Scientist: A tryptophan, the only one in the flagellar secretion chaperone FliS, lies in the helical site our minibinder is meant to cover.

The target sequence is: MGLANPYLQYQHNAVQSANPGDLVIMLFDGLIKYLKIAINAIEENDISNSNNALVRSQDIIDYLNNTLDMQFELSRNLSSLYDFMKGQLISANIKKETELVEEVLGLAAEMRDTWRQALQLAKTQE

The starting binder is: MFTLKSIFRKVYEEAGDGDDDSDDEEDDLEGYQGVFILQLAELIRGIVNYDSMAEYVERFFEDLADDGGDDDDDFDDDDDDDDDDDD

Co-folded model of the target and the binder:
């Protein structure tokens, strides 16, 4: 099966050249995409699609939480945020409420933007 | 309600040891965010497990494409000149 989708090949090249901070940003981008998929699926009453998208979103959050280096005190604060986000998505999946997903989407977008700013600072270090 | 503002403030207070003097009454979020960003930059410099993270990211985006995610999400406007070069 020739699934050599140029989009997938481009993303593979970006991942191979990315530093760790860039990878986290890419994960936030993916989280945002699944959250949007979940919102649309809930609005369409597509239970299977909404469940899949929310479970995928929770998997990303779990992964981000597991990558935290607890040497840094900031990691405890980030872990608390991730726990909150995951709990809201679990509730959203049970209740099929877009408002809870939209809350997490907003947090993810803010974190992505904040993370991008921090990445710029980290990259300027020689 | 759990917000990034509360996390920014908590990080600011931990960095300042609590003998903070100049509390802006406007609740200046930029100052709180600045401390958070500086600490986050240090965390980014300390990441050491990027190989497994890169593998996860690649698999994740393959799954996203298979799950019917939009292929042309605004992942930056990078591949814009190929198939829909209609002029």
């Amino acid at each position: 099966m020739g699934l050599a989708n140029p989009y997938l090949q481009y993303q593979h090249n970006a991942v191979q050249s990315a530093n760790p901070g860039d990878l986290v940003i890419m994960l936030f981008d993916g989280l945002i995409k699944y959250l949007k998929i979940a919102i649309n699926a809930i609005e369409e009453n597509d239970i299977s699609n909404s469940n899949n998208a929310l479970v995928r979103s929770q998997d990303i959050i779990d992964y981000l939480n597991n990558t935290l280096d607890m040497q840094f005190e900031l990691s405890r604060n980030l872990s608390s945020l991730y726990d909150f986000m995951k709990g809201q998505l679990i509730s959203a999946n049970i209740k099929k409420e877009t408002e809870l997903v939209e809350e997490v989407l907003g947090l993810a977008a803010e974190m992505r933007d904040t993370w991008r700013q921090a990445l710029q600072l980290a990259k300027t270090q020689e | 309600m759990f917000t990034l503002k509360s996390i920014f403030r908590k990080v600011y207070e931990e960095a300042g040891d609590g003998d903070d003097d100049s509390d802006d009454e406007e609740d200046d979020l930029e100052g709180y965010q600045g401390v958070f960003i500086l600490q986050l930059a240090e965390l980014i410099r300390g990441i050491v497990n990027y190989d497994s993270m890169a593998e996860y990211v690649e698999r994740f985006f393959e799954d996203l494409a298979d799950d019917g995610g939009d292929d042309d999400d605004d992942f930056d406007d990078d591949d814009d000149d190929d198939d829909d070069d209609d002029d």

Colleague: Every structure and effect we discuss comes from a structural model, so these are likely but untested predictions. Mutations are always in the binder, and residues written like Trp115 are the target's unless I say otherwise.

Scientist: What happens with phenylalanine 2 to alanine, isoleucine 37 to methionine and phenylalanine 75 to lysine?

Colleague: Predicted binding is weaker, with no reliable pose. Phenylalanine 2 lay against Ser80, Leu81 and Phe84, and isoleucine 37, in the second helix, against Thr114, Gln117, Ala118 and Leu121. Position 75 only grazed Lys33. Lost hydrophobic packing is a plausible cause, but the mutations can't be separated.

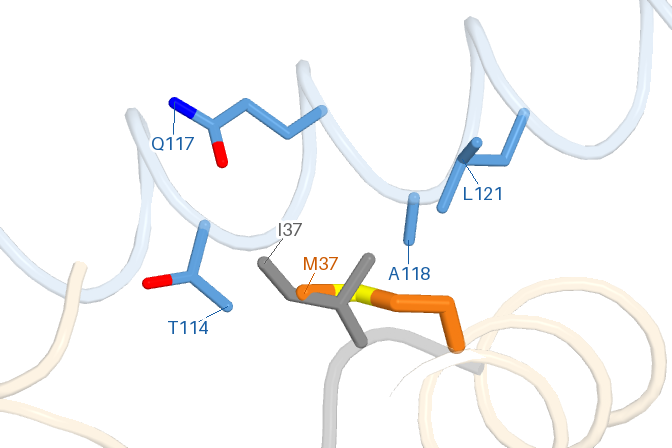
Isoleucine 37 to methionine near Thr114, Ala118 and Leu121, with the old side chain gray, the new one orange and target residues blue. Each close-up shows one of several predicted models, with close polar atoms joined by dashes; the text goes by what most predictions agree on, which may be fewer bonds.

Scientist: And isoleucine 7 to leucine with phenylalanine 61 to tyrosine?

Colleague: This candidate is predicted to stabilize the complex and becomes the current lead. In the first helix, leucine packs against Asn77 and Leu81, where isoleucine only brushed Asn77. In the third, tyrosine keeps the ring's contacts with Gln11 and Met26 and adds hydrogen bonds to the backbone of Met26 and Gly30. Either could help.

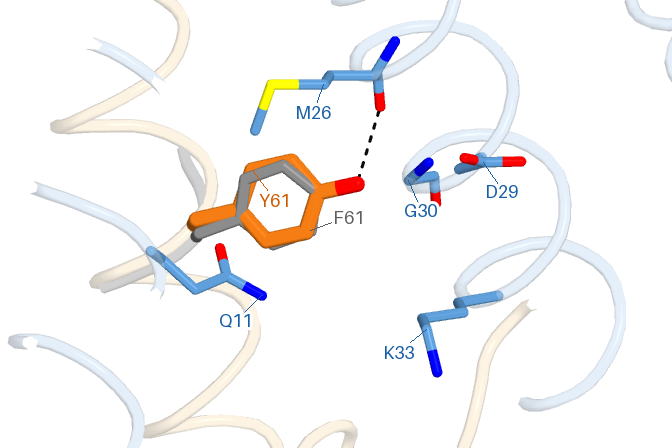
Phenylalanine 61 to tyrosine beside Gln11, Met26 and Gly30.

Scientist: What about glutamine 33 to asparagine and isoleucine 47 to valine?

Colleague: Predicted binding weakens. Glutamine just reached Thr114 and Gln117, and the loop isoleucine rested on Pro20. Each replacement is a carbon shorter and holds no steady contact, so reach may matter.

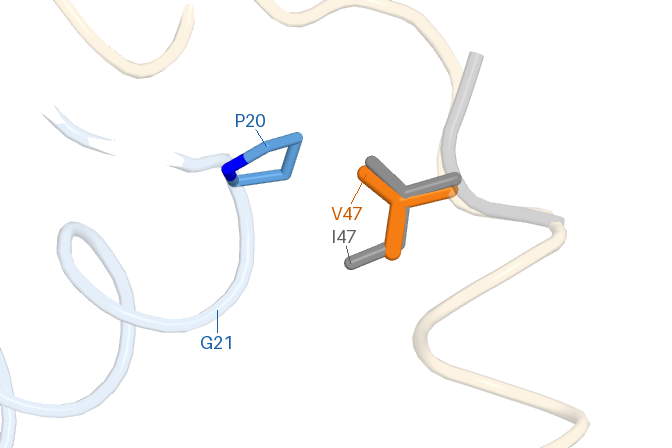
Isoleucine 47 to valine near Pro20 and Gly21.

Scientist: Lysine 10 to serine, with tyrosine 50 to asparagine?

Colleague: Predicted binding is about the same, so the lead stays. Position 10 skims Asn77 either way. At the start of the third helix, asparagine loses tyrosine's contacts with Ala18 and Asn19, including a backbone hydrogen bond, but keeps Pro20 and Leu23.

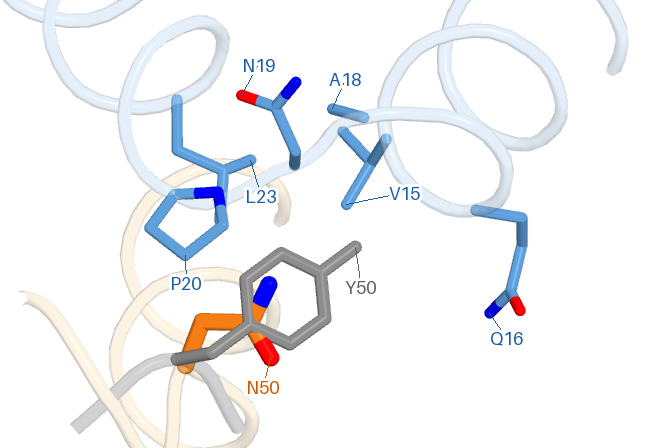
Tyrosine 50 to asparagine beside Ala18, Asn19, Pro20 and Leu23.

Scientist: Suppose we mutate phenylalanine 2 and phenylalanine 60, both to isoleucine.

Colleague: Predicted stability hardly moves. Position 2 still meets Phe84. Position 60, in the third helix, gives up Gly30 and Tyr34 but retains the target's Ile60, while the binder's Tyr56 gains a hydrogen bond to the Asp59 backbone. Neither ring looks essential.

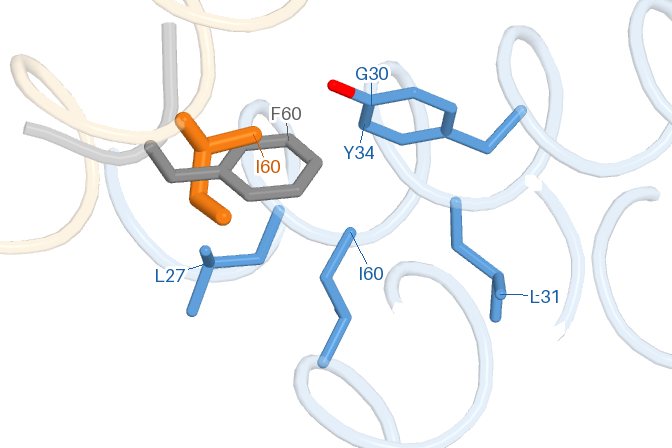
Phenylalanine 60 to isoleucine near the target's Gly30, Tyr34 and Ile60.

Scientist: How about glutamine 33 to glutamate, leucine 43 to proline and glutamate 58 to isoleucine?

Colleague: There is no clear change in predicted binding. Position 33 remains marginal, and proline, though it tends to disrupt helices, still touches Phe72. Isoleucine 58 trades a hydrogen bond to His12 for packing on Val15. New contacts from the binder's Ile47 may offset losses along the second helix.

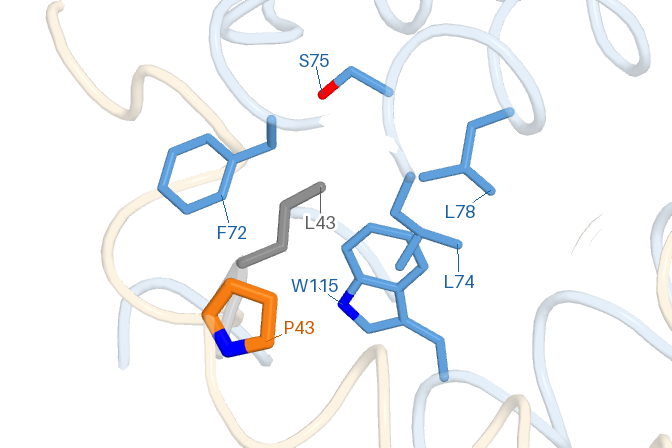
Leucine 43 to proline near Phe72, Leu74 and Trp115.

Scientist: Take phenylalanine 2 to methionine, phenylalanine 8 to leucine and glutamate 42 to valine.

Colleague: The complex is predicted to be about as stable. Methionine keeps Phe84, and its backbone hydrogen bonds to Glu103. Position 8 switches from Thr114 to Leu81, and position 42 stays peripheral. The first helix seems able to rearrange its hydrophobic contacts.

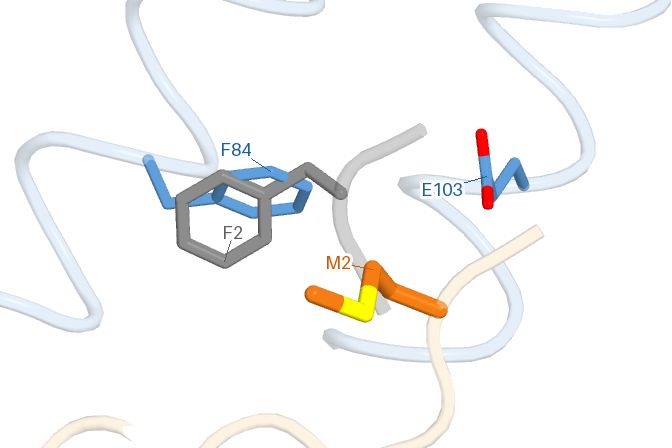
Phenylalanine 2 to methionine near Phe84 and Glu103, with the old binder laid onto the new pose.

Scientist: What of valine 57 to glutamate and phenylalanine 75 to isoleucine?

Colleague: Predicted binding is far weaker, and no convincing pose emerges. Valine, in the third helix, nestled among Val15, Leu23, Met26 and Leu27, whereas position 75 had no steady contact. Burying a charge in that oily patch is the likelier cause.

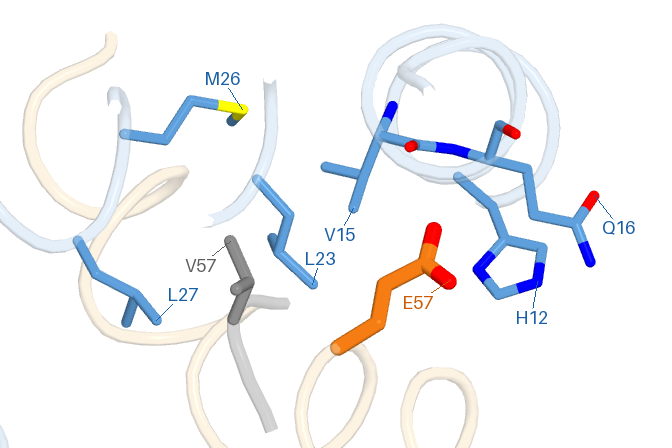
Valine 57 to glutamate among Val15, Leu23, Met26 and Leu27.

Scientist: And leucine 40 to methionine with aspartate 67 to valine?

Colleague: The pair is predicted to destabilize the complex. In the second helix, methionine keeps Leu74, Thr114 and Trp115 but loses Ala118. In the third, aspartate made hydrogen bonds to Tyr34 and Asn52 and a salt bridge with Arg56. Valine can make none of these, which may be the greater loss.

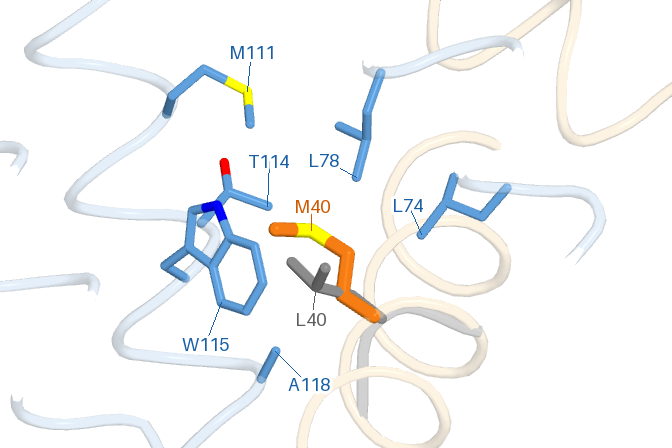
Leucine 40 to methionine among Leu74, Thr114, Trp115 and Ala118.

Scientist: Consider isoleucine 37 to methionine, alanine 41 to glutamate and tyrosine 56 to leucine.

Colleague: Predicted binding drops sharply, leaving the pose uncertain. Isoleucine met Gln117 and Ala118, alanine sat against Leu121 and Ala122, and tyrosine lay on Leu27 and Tyr63. Glutamate probably suits alanine's tight, nonpolar spot poorly, though any of the three could contribute.

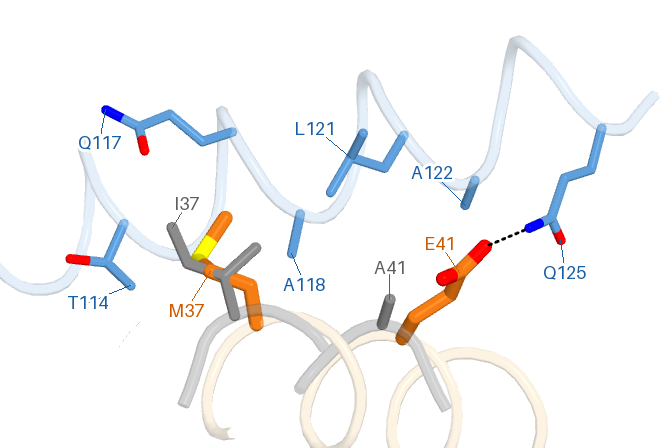
Isoleucine 37 to methionine and alanine 41 to glutamate near Gln117, Ala118, Leu121 and Ala122.

Scientist: What about alanine 41 to methionine and phenylalanine 60 to arginine?

Colleague: These are predicted to destabilize the complex, again without a dependable pose. Methionine may crowd Leu121 and Ala122. Arginine brings a charge where the ring met Gly30, Tyr34 and the target's Ile60, near the like-charged Arg56. Either could be responsible.

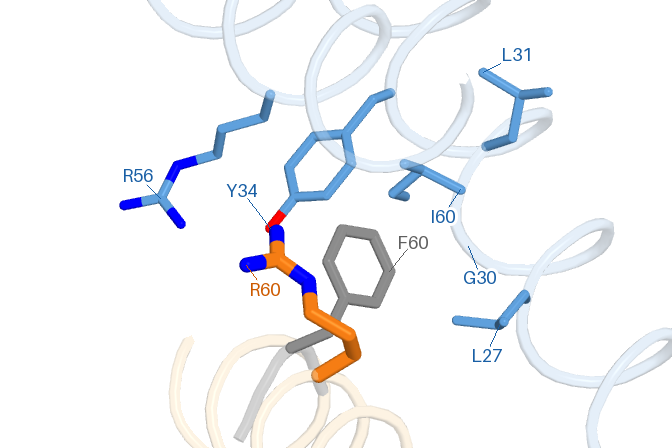
Phenylalanine 60 to arginine near the target's Tyr34, Arg56 and Ile60.

Scientist: Leucine 4 to tyrosine, tyrosine 50 to asparagine and aspartate 67 to asparagine?

Colleague: Predicted binding is weaker, and the binder's placement is unclear. Leucine fitted among Leu81, Leu107, Glu110 and Met111, where tyrosine may be too bulky. Asparagine 67 lacks the charge to pair with Arg56. Asparagine 50 was tolerated earlier, so suspicion falls on the other two.

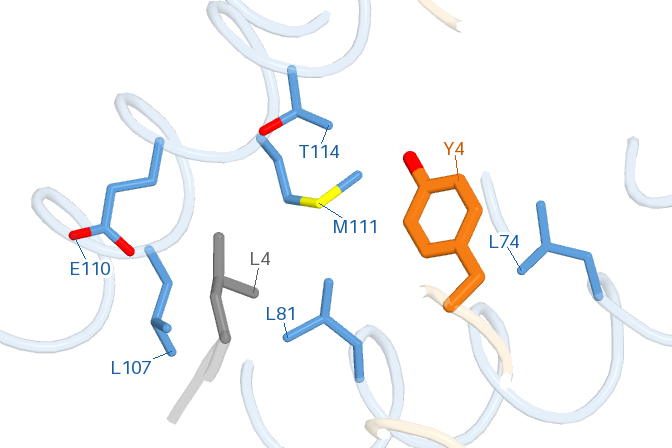
Leucine 4 to tyrosine near Leu81, Leu107, Glu110 and Met111, with the variant laid onto the earlier design's pose.

Scientist: How do phenylalanine 8 to tyrosine and glycine 46 to alanine fare?

Colleague: They leave predicted binding essentially level. Tyrosine replaces packing on Thr114 with hydrogen bonds to it and Glu110, and alanine firms up a faint contact with Phe72. Those bonds may merely replace bonds to water.

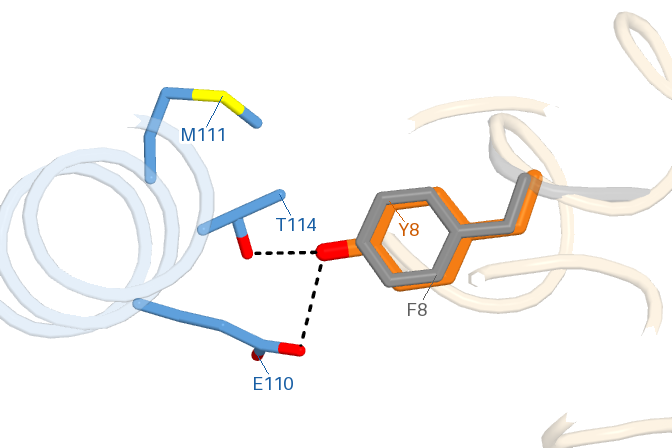
Phenylalanine 8 to tyrosine beside Glu110, Met111 and Thr114.

Scientist: And glutamate 14 to glutamine, tyrosine 50 to glycine and glutamate 58 to phenylalanine?

Colleague: Again, predicted binding is similar. Glutamine preserves the first helix's hydrogen bond to Asn77, and phenylalanine touches His12 without glutamate's hydrogen bond. Glycine sheds nearly all of tyrosine's contacts from Ala18 to Leu23, suggesting that this ring is dispensable.

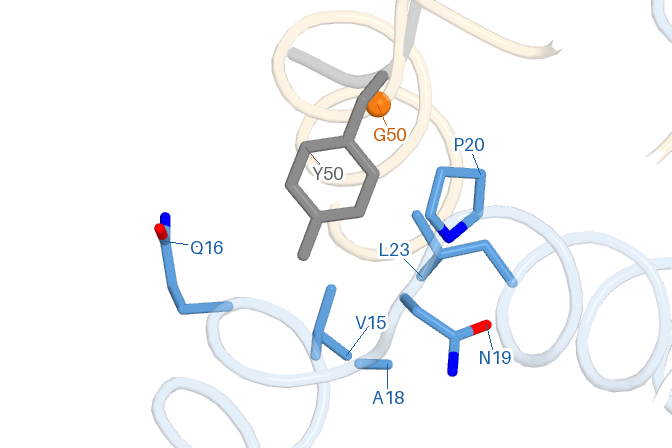
Tyrosine 50 to glycine near Ala18, Asn19, Pro20 and Leu23.

Scientist: What happens with methionine 1 to serine, glutamate 14 to glutamine and phenylalanine 60 to valine?

Colleague: Predicted binding is much stronger, making this candidate the current lead. Position 1 has no steady contact either way, and glutamine keeps the bond to Asn77. Valine leaves Gly30 and Tyr34 but holds the target's Ile60, and the binder's Tyr56 bonds to the Asp59 backbone. Isoleucine 60 came with the same changes and no benefit, so the contacts don't explain this gain.

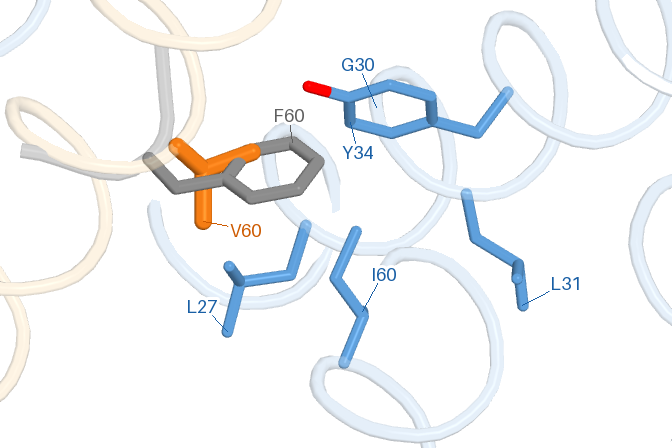
Phenylalanine 60 to valine near the target's Gly30, Tyr34 and Ile60.

Scientist: And leucine 43 to tyrosine with alanine 54 to leucine?

Colleague: Together they are predicted to stabilize the complex, and both are kept. Leucine 43 packed only on Phe72, while tyrosine also reaches Trp115 and Asp69, hydrogen bonding to the latter's backbone. Position 54 presents more hydrophobic surface to the same Val15 and Leu23. Both may contribute.

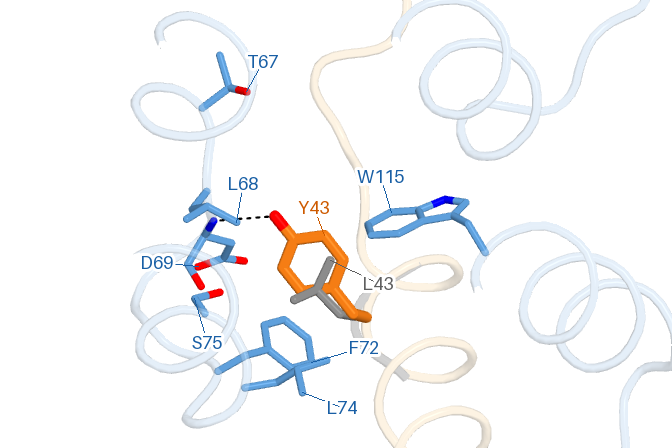
Leucine 43 to tyrosine beside Asp69, Phe72 and Trp115.

Scientist: Which design comes out best overall?

Colleague: That one, with far stronger predicted binding than the start and a confidently modelled interface. Its new residues are serine 1, leucine 7, glutamine 14, tyrosine 43, leucine 54, valine 60 and tyrosine 61.

Its sequence is: SFTLKSLFRKVYEQAGDGDDDSDDEEDDLEGYQGVFILQLAEYIRGIVNYDSMLEYVERVYEDLADDGGDDDDDFDDDDDDDDDDDD

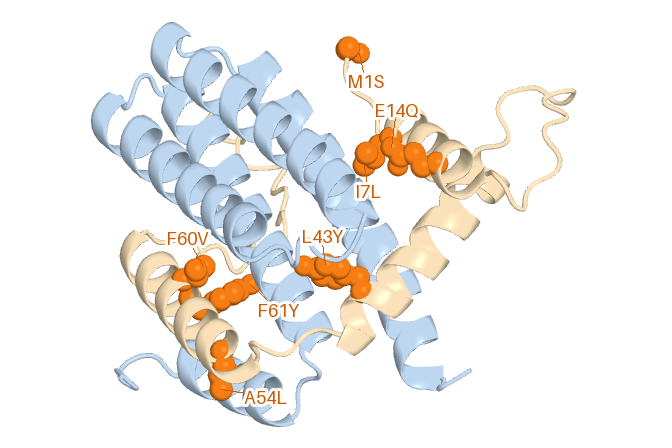
The final complex, with the target pale blue, the binder pale orange and side chains that differ from the start as orange spheres.

Scientist: So what does FliS want from a binder?

Colleague: The predictions favor three helices with well-fitted hydrophobic faces. Leucines 4 and 7 cover the Leu81 region. Isoleucine 37, leucine 40, a small alanine 41 and isoleucine 44 follow the target helix bearing Trp115. Valine 57 sits against Leu23, Met26 and Leu27, with a compact valine at 60 nearby.

They also favor tyrosines at 43 and 61, which both pack and bond to the target's backbone, and aspartate 67 facing Arg56. Positions 8, 50 and 58 look tolerant. Since the mutations came in groups, the cautions are inferences: avoid charges at 41, 57 and 60, extra bulk at 4 and 41, methionine at 37, shortening both 33 and 47, and losing the charge at 67.